# A nanobody against bacterial ribosomal protein L30

This site on bacterial 50S ribosomal protein L30 posed a problem of mixed chemistry. Its strands carried arginines, histidines and threonines with little greasy surface between them, so a binder had to pack against largely polar side chains while satisfying their charges and hydrogen bonds.

Target sequence: MANTAGSRVLRITLKRSGIGCPRYQRETLRGLGLTRLGKTTTRHDSPSLQGRLRTVRHLIEVCEHES

Starting nanobody: QVQLVESGGGLVQAGGSLRLSCAASGNISNIQSVGWYRQTPGSQRELVATIDYDYGNWAGNTNYVDSVKGRFTISGDNAKNTVYLQMSSLKPEDTAVYYCNLITLDEYNKKAYVYWGQGTQVTVSS

In silico complex, binder last:
Amino acid sequence: MANTAGSRVLRITLKRSGIGCPRYQRETLRGLGLTRLGKTTTRHDSPSLQGRLRTVRHLIEVCEHES
Amino acid sequence: QVQLVESGGGLVQAGGSLRLSCAASGNISNIQSVGWYRQTPGSQRELVATIDYDYGNWAGNTNYVDSVKGRFTISGDNAKNTVYLQMSSLKPEDTAVYYCNLITLDEYNKKAYVYWGQGTQVTVSS
């Protein structure tokens, strides 16, 4: 199945608190706009975004936006 | 409802500069991010640069595709509801139609909305 490369959008939800996590993880959450438990933000997918998601993958849930 | 208007495209010689603008109008709430994409005939749209909306302004992360890093700069003007792409050191391979893209989020429904502009042509001659 062909994907629309370069236009994919991801919804990211904070599922677990960043309290007690290293500073670089907490800063990553802030950069993703995940400032409170249960908050959802939406971003353009990119290799840069994927790196940030990997850093905090234990705290978040990621869903692809279907549009 | 929401409209995006790109401007600033045109014809420029290699090594030149252009500044693209993406002005958003309409009933806009809960802005998440803006991206610039480009497309040549026969190809898929390529993400060029993004800027995230953070704390009510354009202070979030920026991202660039490697081919434009160091040459293009994305920025936003919160007062004008406008995002810019400053393009410098332009090359013929930068020739494309450039589109801006706006993501908003309805937090209640957890539904994202994606809006596209009409595109602006950028042509870089050698």

Structures and binding outcomes were all computed, and none was measured. Numbering is sequential along each chain, not by an antibody scheme. Each round mutated the baseline, the best design up to that point.

At the start, the binder's Q32, G35, Y37, D52 and I103 gathered around the target's T42, R43 and H44, while CDR3 extended toward the target's R11 and H65.

## Round 1: Q32D+D54Q

In CDR1, Q32 packed on the target's T42 and hydrogen-bonded to its backbone and to R43. D54, in CDR2, had no steady contact. The double mutant was predicted to underperform the baseline and could not be placed reliably. A shorter aspartate may have failed to reach the strand, though D54Q could also have contributed.

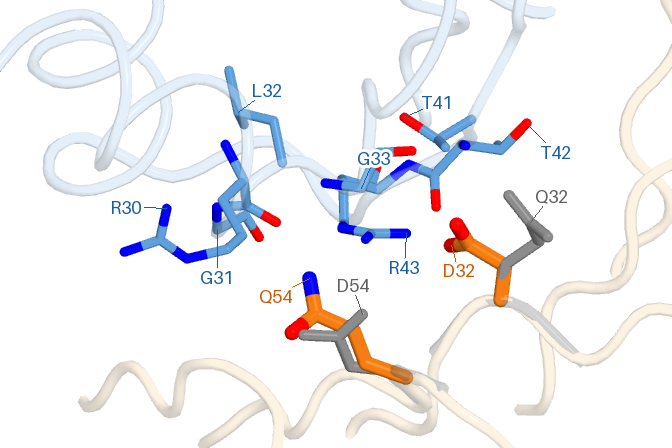
Q32D+D54Q overlaid on the baseline pose near target G31, T42 and R43, with old side chains gray, new ones orange and target residues blue. In every panel, a dashed line is a polar contact in that particular model; only those that persist from model to model count as bonds in the text.

## Round 2: G35N+D52T

G35, in CDR1, hydrogen-bonded through its backbone to the target's H44, and D52, in CDR2, formed a salt bridge with R43. Bearing these mutations, the binder was expected to bind less strongly. Its position was uncertain; crowding at H44 and loss of the charge pair were both plausible causes.

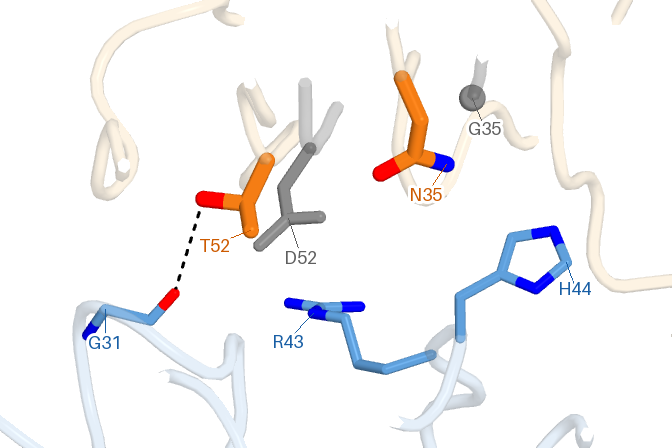
G35N+D52T beside target R43 and H44.

## Round 3: S33N+I103V

S33, in CDR1, grazed the target's T42 and H44, while I103, in CDR3, packed against V9, T42, R43 and H44. With both replaced, the modelled hold loosened. No dependable pose emerged, but valine may have underfilled a central contact.

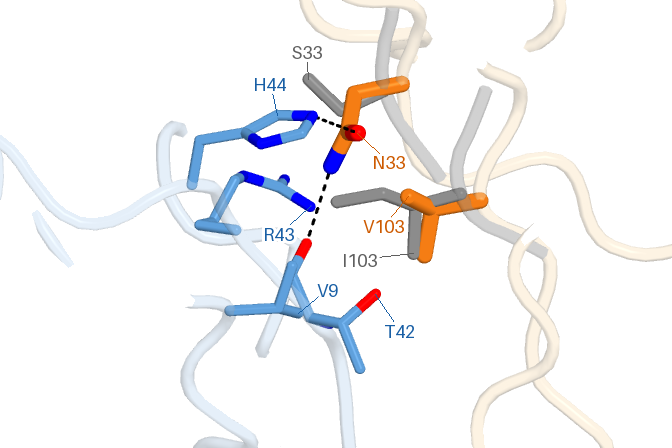
S33N+I103V near target V9, T42, R43 and H44.

## Round 4: D54L+Y55D

D54 had no lasting partner, and its CDR2 neighbor Y55 only brushed the target's R30 and T35. Against the baseline, the pair conferred greatly improved predicted binding and was carried forward. L54 lightly touched R30, G31 and G33, D55 made no steady contact, and the binder's Q32 added packing on T41. These modest changes did not explain so large a gain, although moving the negative charge may have suited R30.

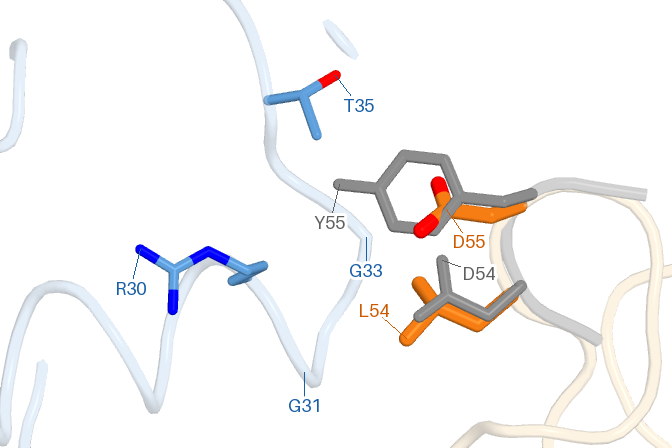
D54L+Y55D near target R30, G31, G33 and T35.

## Round 5: D52T+L54F

D52 paired with the target's R43, and L54 skimmed R30, G31 and G33. The mutant fell far below the baseline in the predictions, without a settled pose. Removing the acid was again a suspect, alongside the bulk of phenylalanine.

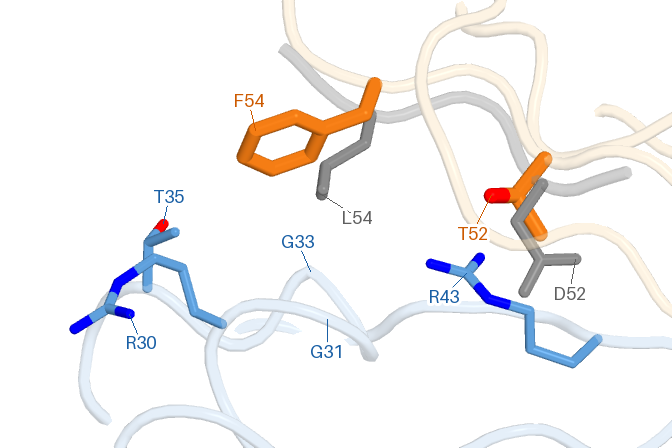
D52T+L54F near target R30, G31, G33 and R43.

## Round 6: Q32Y+L54F

Q32 lay along the target's T41 to R43, and L54 sat loosely by G31. This variant was computed to bind much less strongly and had no reliable placement. Tyrosine would have removed an amide that suited the strand's backbone, but L54F was shared with the previous round and might itself have been responsible.

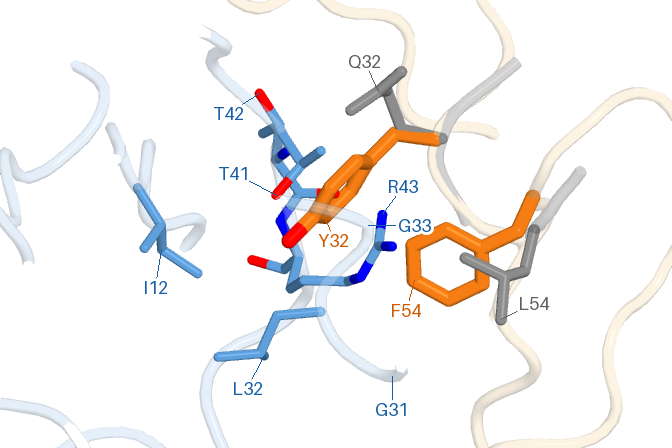
Q32Y+L54F overlaid on the baseline pose near target G31 and T41 to R43.

## Round 7: S33L+D52W

S33 made glancing contact with the target's T42 and H44, and D52 bridged to R43. With these larger residues present, the predicted hold loosened sharply. The pose was unresolved; added bulk and the missing charge probably fitted this polar strand poorly.

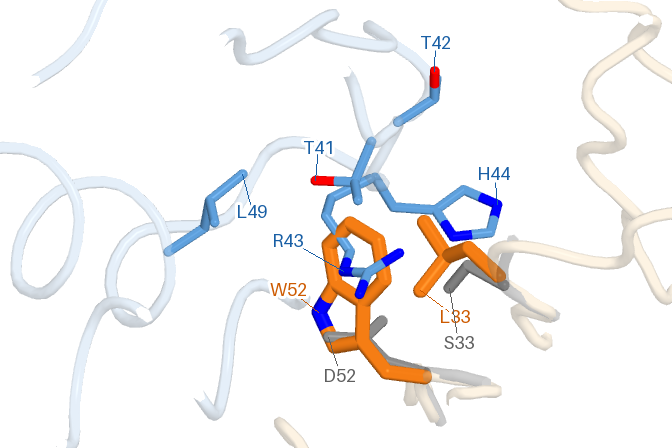
S33L+D52W overlaid on the baseline pose along target T41 to H44.

## Round 8: A112V+V114S

In CDR3, A112 packed on the target's H65 and made a backbone hydrogen bond to it, while V114 scarcely reached V9. The pair improved computed binding and became part of the baseline. V112 packed on both T42 and H65, and S114 met S67. Elsewhere, the binder's Y53 gained a backbone hydrogen bond to R43 and L54 settled on G31, while I103 lost R43 and K110 lost its bond to G38. Valine may have filled spare room, with serine suiting the polar chain end.

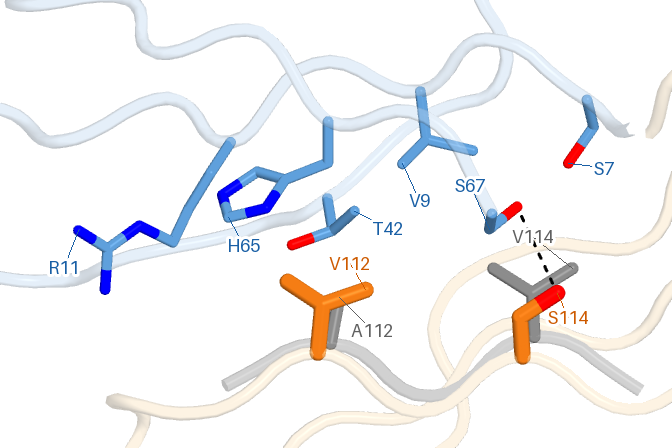
A112V+V114S near target V9, T42, H65 and S67.

## Round 9: L54D+S114E

L54 rested on the target's G31, and S114 on S67. The binder carrying both acids was predicted to perform far worse than the baseline. With no trustworthy pose, the cause stayed open, but extra negative charge was no general answer to an arginine-rich site.

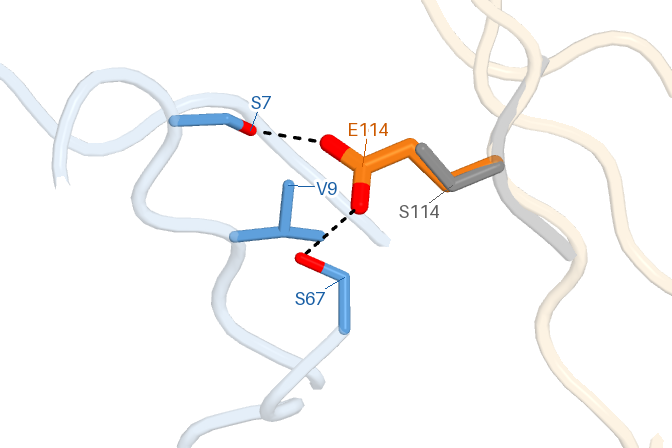
S114E near target S7, V9 and S67.

## Round 10: N109W+V112Q

In CDR3, N109 just reached the target's T40, and V112 packed on T42 and H65. Bearing these mutations, the binder had much weaker predicted affinity and no clear pose. Glutamine may have spoiled a compact nonpolar contact, or tryptophan may have lacked room.

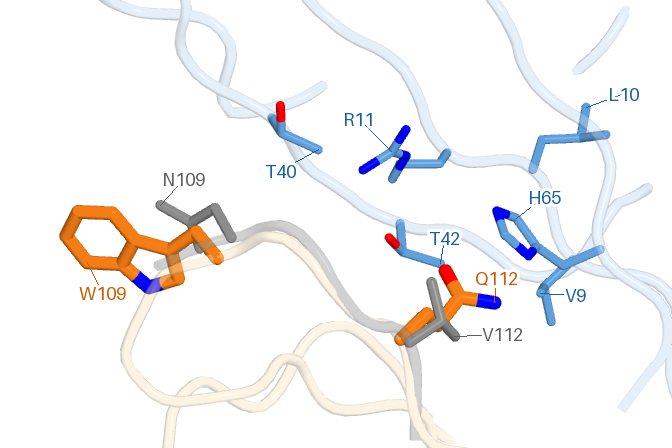
N109W+V112Q overlaid on the baseline pose near target R11, T40, T42 and H65.

## Round 11: L54K+S114N

L54 and S114 contacted the target's G31 and S67, respectively. Once they were changed, the modelled grip slackened greatly. K54 lay against R30, and N114 kept S67. Among other shifts, the binder's N109 gained a backbone hydrogen bond to R11, while N101 lost its bond to S7 and L105 left T40. Repulsion between lysine and arginine was a likely contributor.

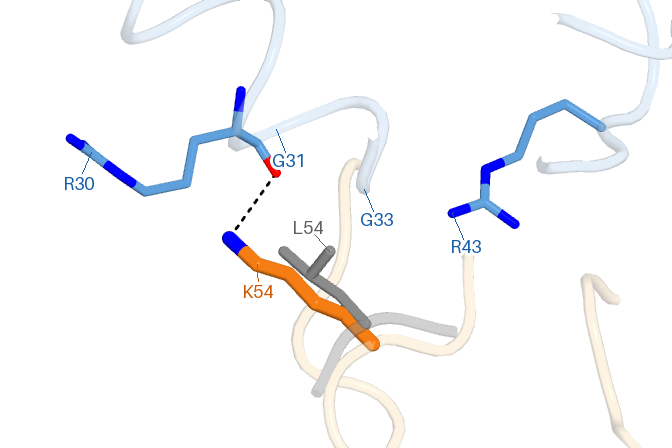
L54K near target R30, G31 and G33.

## Round 12: L54M+L105Y

L54 packed on the target's G31, and L105, in CDR3, on T40. Relative to the baseline, the pair diminished predicted binding. M54 covered G31 and G33, and Y105 covered R11 and T40, although the binder's Y53 lost its bond to R43. The broader packing brought no benefit, and the contacts did not clearly show why.

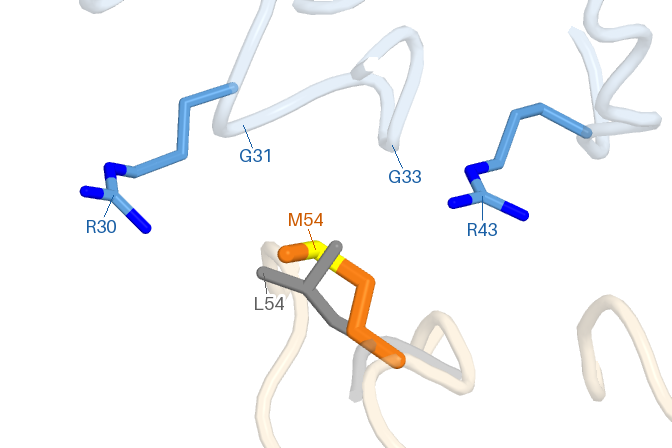
L54M near target R30, G31 and G33.

## Round 13: I103F+N109M

I103 packed on the target's V9, T42 and H44, while N109 brushed T40. The mutant greatly underperformed the baseline in the calculations. F103 kept V9 and H44 but lost T42, and M109 remained marginal. A flat ring probably fitted less well than a branched chain, though its effect was not isolated.

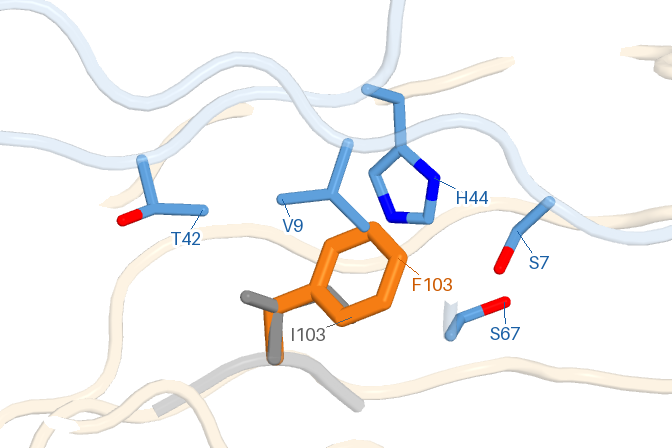
I103F near target V9, T42 and H44.

## Round 14: G35S+D52E

G35 bonded through its backbone to the target's H44, and D52 paired with R43. With these substitutions, the binder was expected to bind far less strongly. S35 hydrogen-bonded to H44 and E52 bridged both R43 and R52, but the pose shifted: the binder's Q32 lost its bond to R43 and Y37 its packing on H44. Either longer side chain may have displaced the binder, outweighing the extra salt bridge.

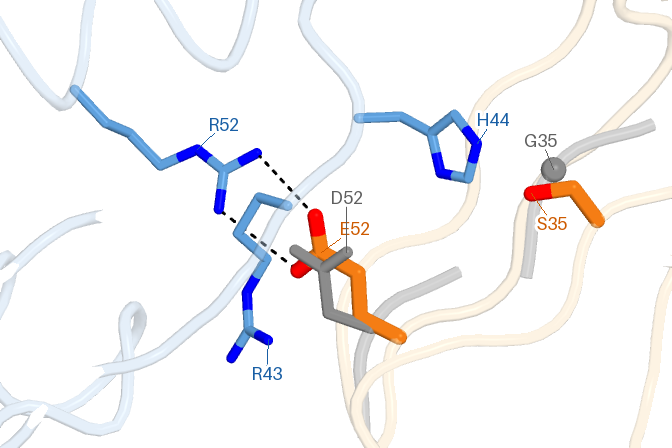
G35S+D52E beside target R43, H44 and R52.

## Round 15: I103L+Y113N

I103 touched the target's V9, T42 and H44, whereas Y113, also in CDR3, had no consistent partner. With both mutated, the predicted hold tightened, and the pair was kept. L103 added R43 to those contacts and N113 stayed unengaged, while the binder's Y53 and L54 let go of R43 and G31. Leucine's different branching may have fitted better, though an indirect effect of N113 remained possible.

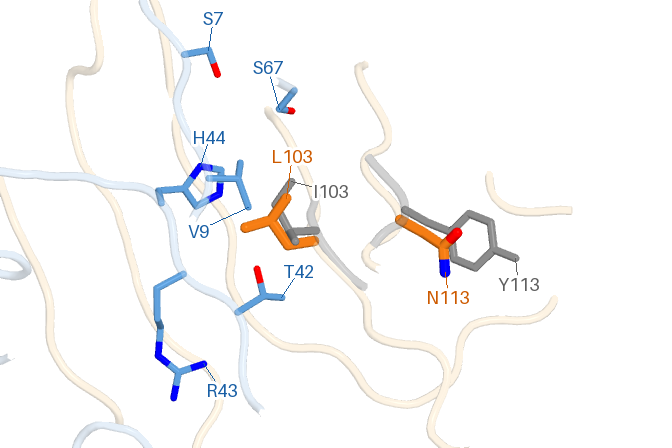
I103L+Y113N near target V9, T42, R43 and H44.

## Round 16: D52S+L103F

D52 and L103 both met the target's R43, and L103 also packed on V9, T42 and H44. Judged against the baseline, these mutations sharply reduced computed binding. No firm pose was found, but the result echoed earlier losses involving an uncharged residue at 52 or a ring at 103.

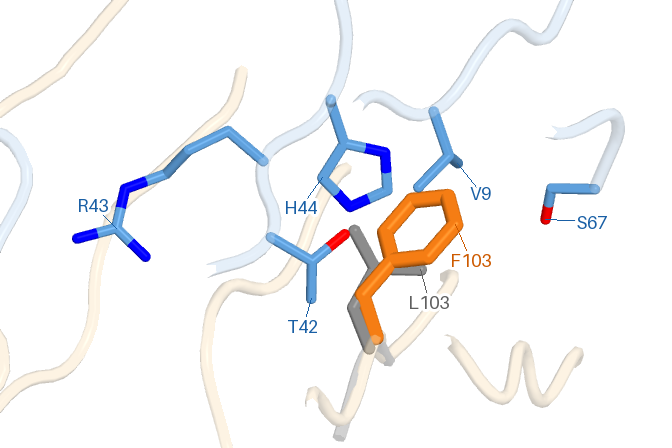
L103F overlaid on the baseline pose near target V9 and T42 to H44.

## The resulting design

The best design came from round 15 and carried D54L+Y55D+I103L+A112V+Y113N+V114S. It was predicted to bind far better than the starting nanobody, with a confidently modelled interface. In that model, D55 formed a salt bridge with the target's R30, and V112 packed on R11 and T42.

Final sequence: QVQLVESGGGLVQAGGSLRLSCAASGNISNIQSVGWYRQTPGSQRELVATIDYLDGNWAGNTNYVDSVKGRFTISGDNAKNTVYLQMSSLKPEDTAVYYCNLLTLDEYNKKVNSYWGQGTQVTVSS

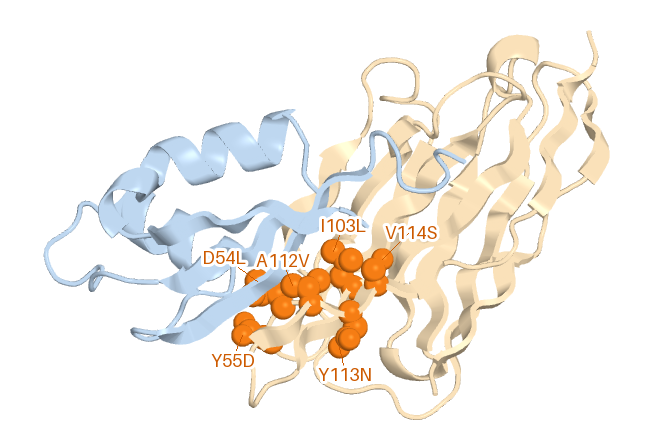
The final complex, with the target pale blue, the binder pale orange and mutated side chains as orange spheres.

## What this target wants

The predictions favored a close fit along the target's T42 to H44. On the binder, that meant glutamine at 32 for backbone recognition, glycine at 35 and Y37 beside H44, aspartate at 52 opposite R43, and leucine at 103 spanning that strand and V9. Around this core, they favored leucine at 54 with aspartate at 55 near R30, leucine at 105 over T40, compact valine at 112 and small, polar serine at 114.

They disfavored variants that replaced D52, even with glutamate, enlarged G35 or S33, put an aromatic ring at 54 or 103, or placed lysine near R30. Additional contacts did not guarantee better predicted binding. Because every mutation came with a partner, these preferences remain inferences about individual positions.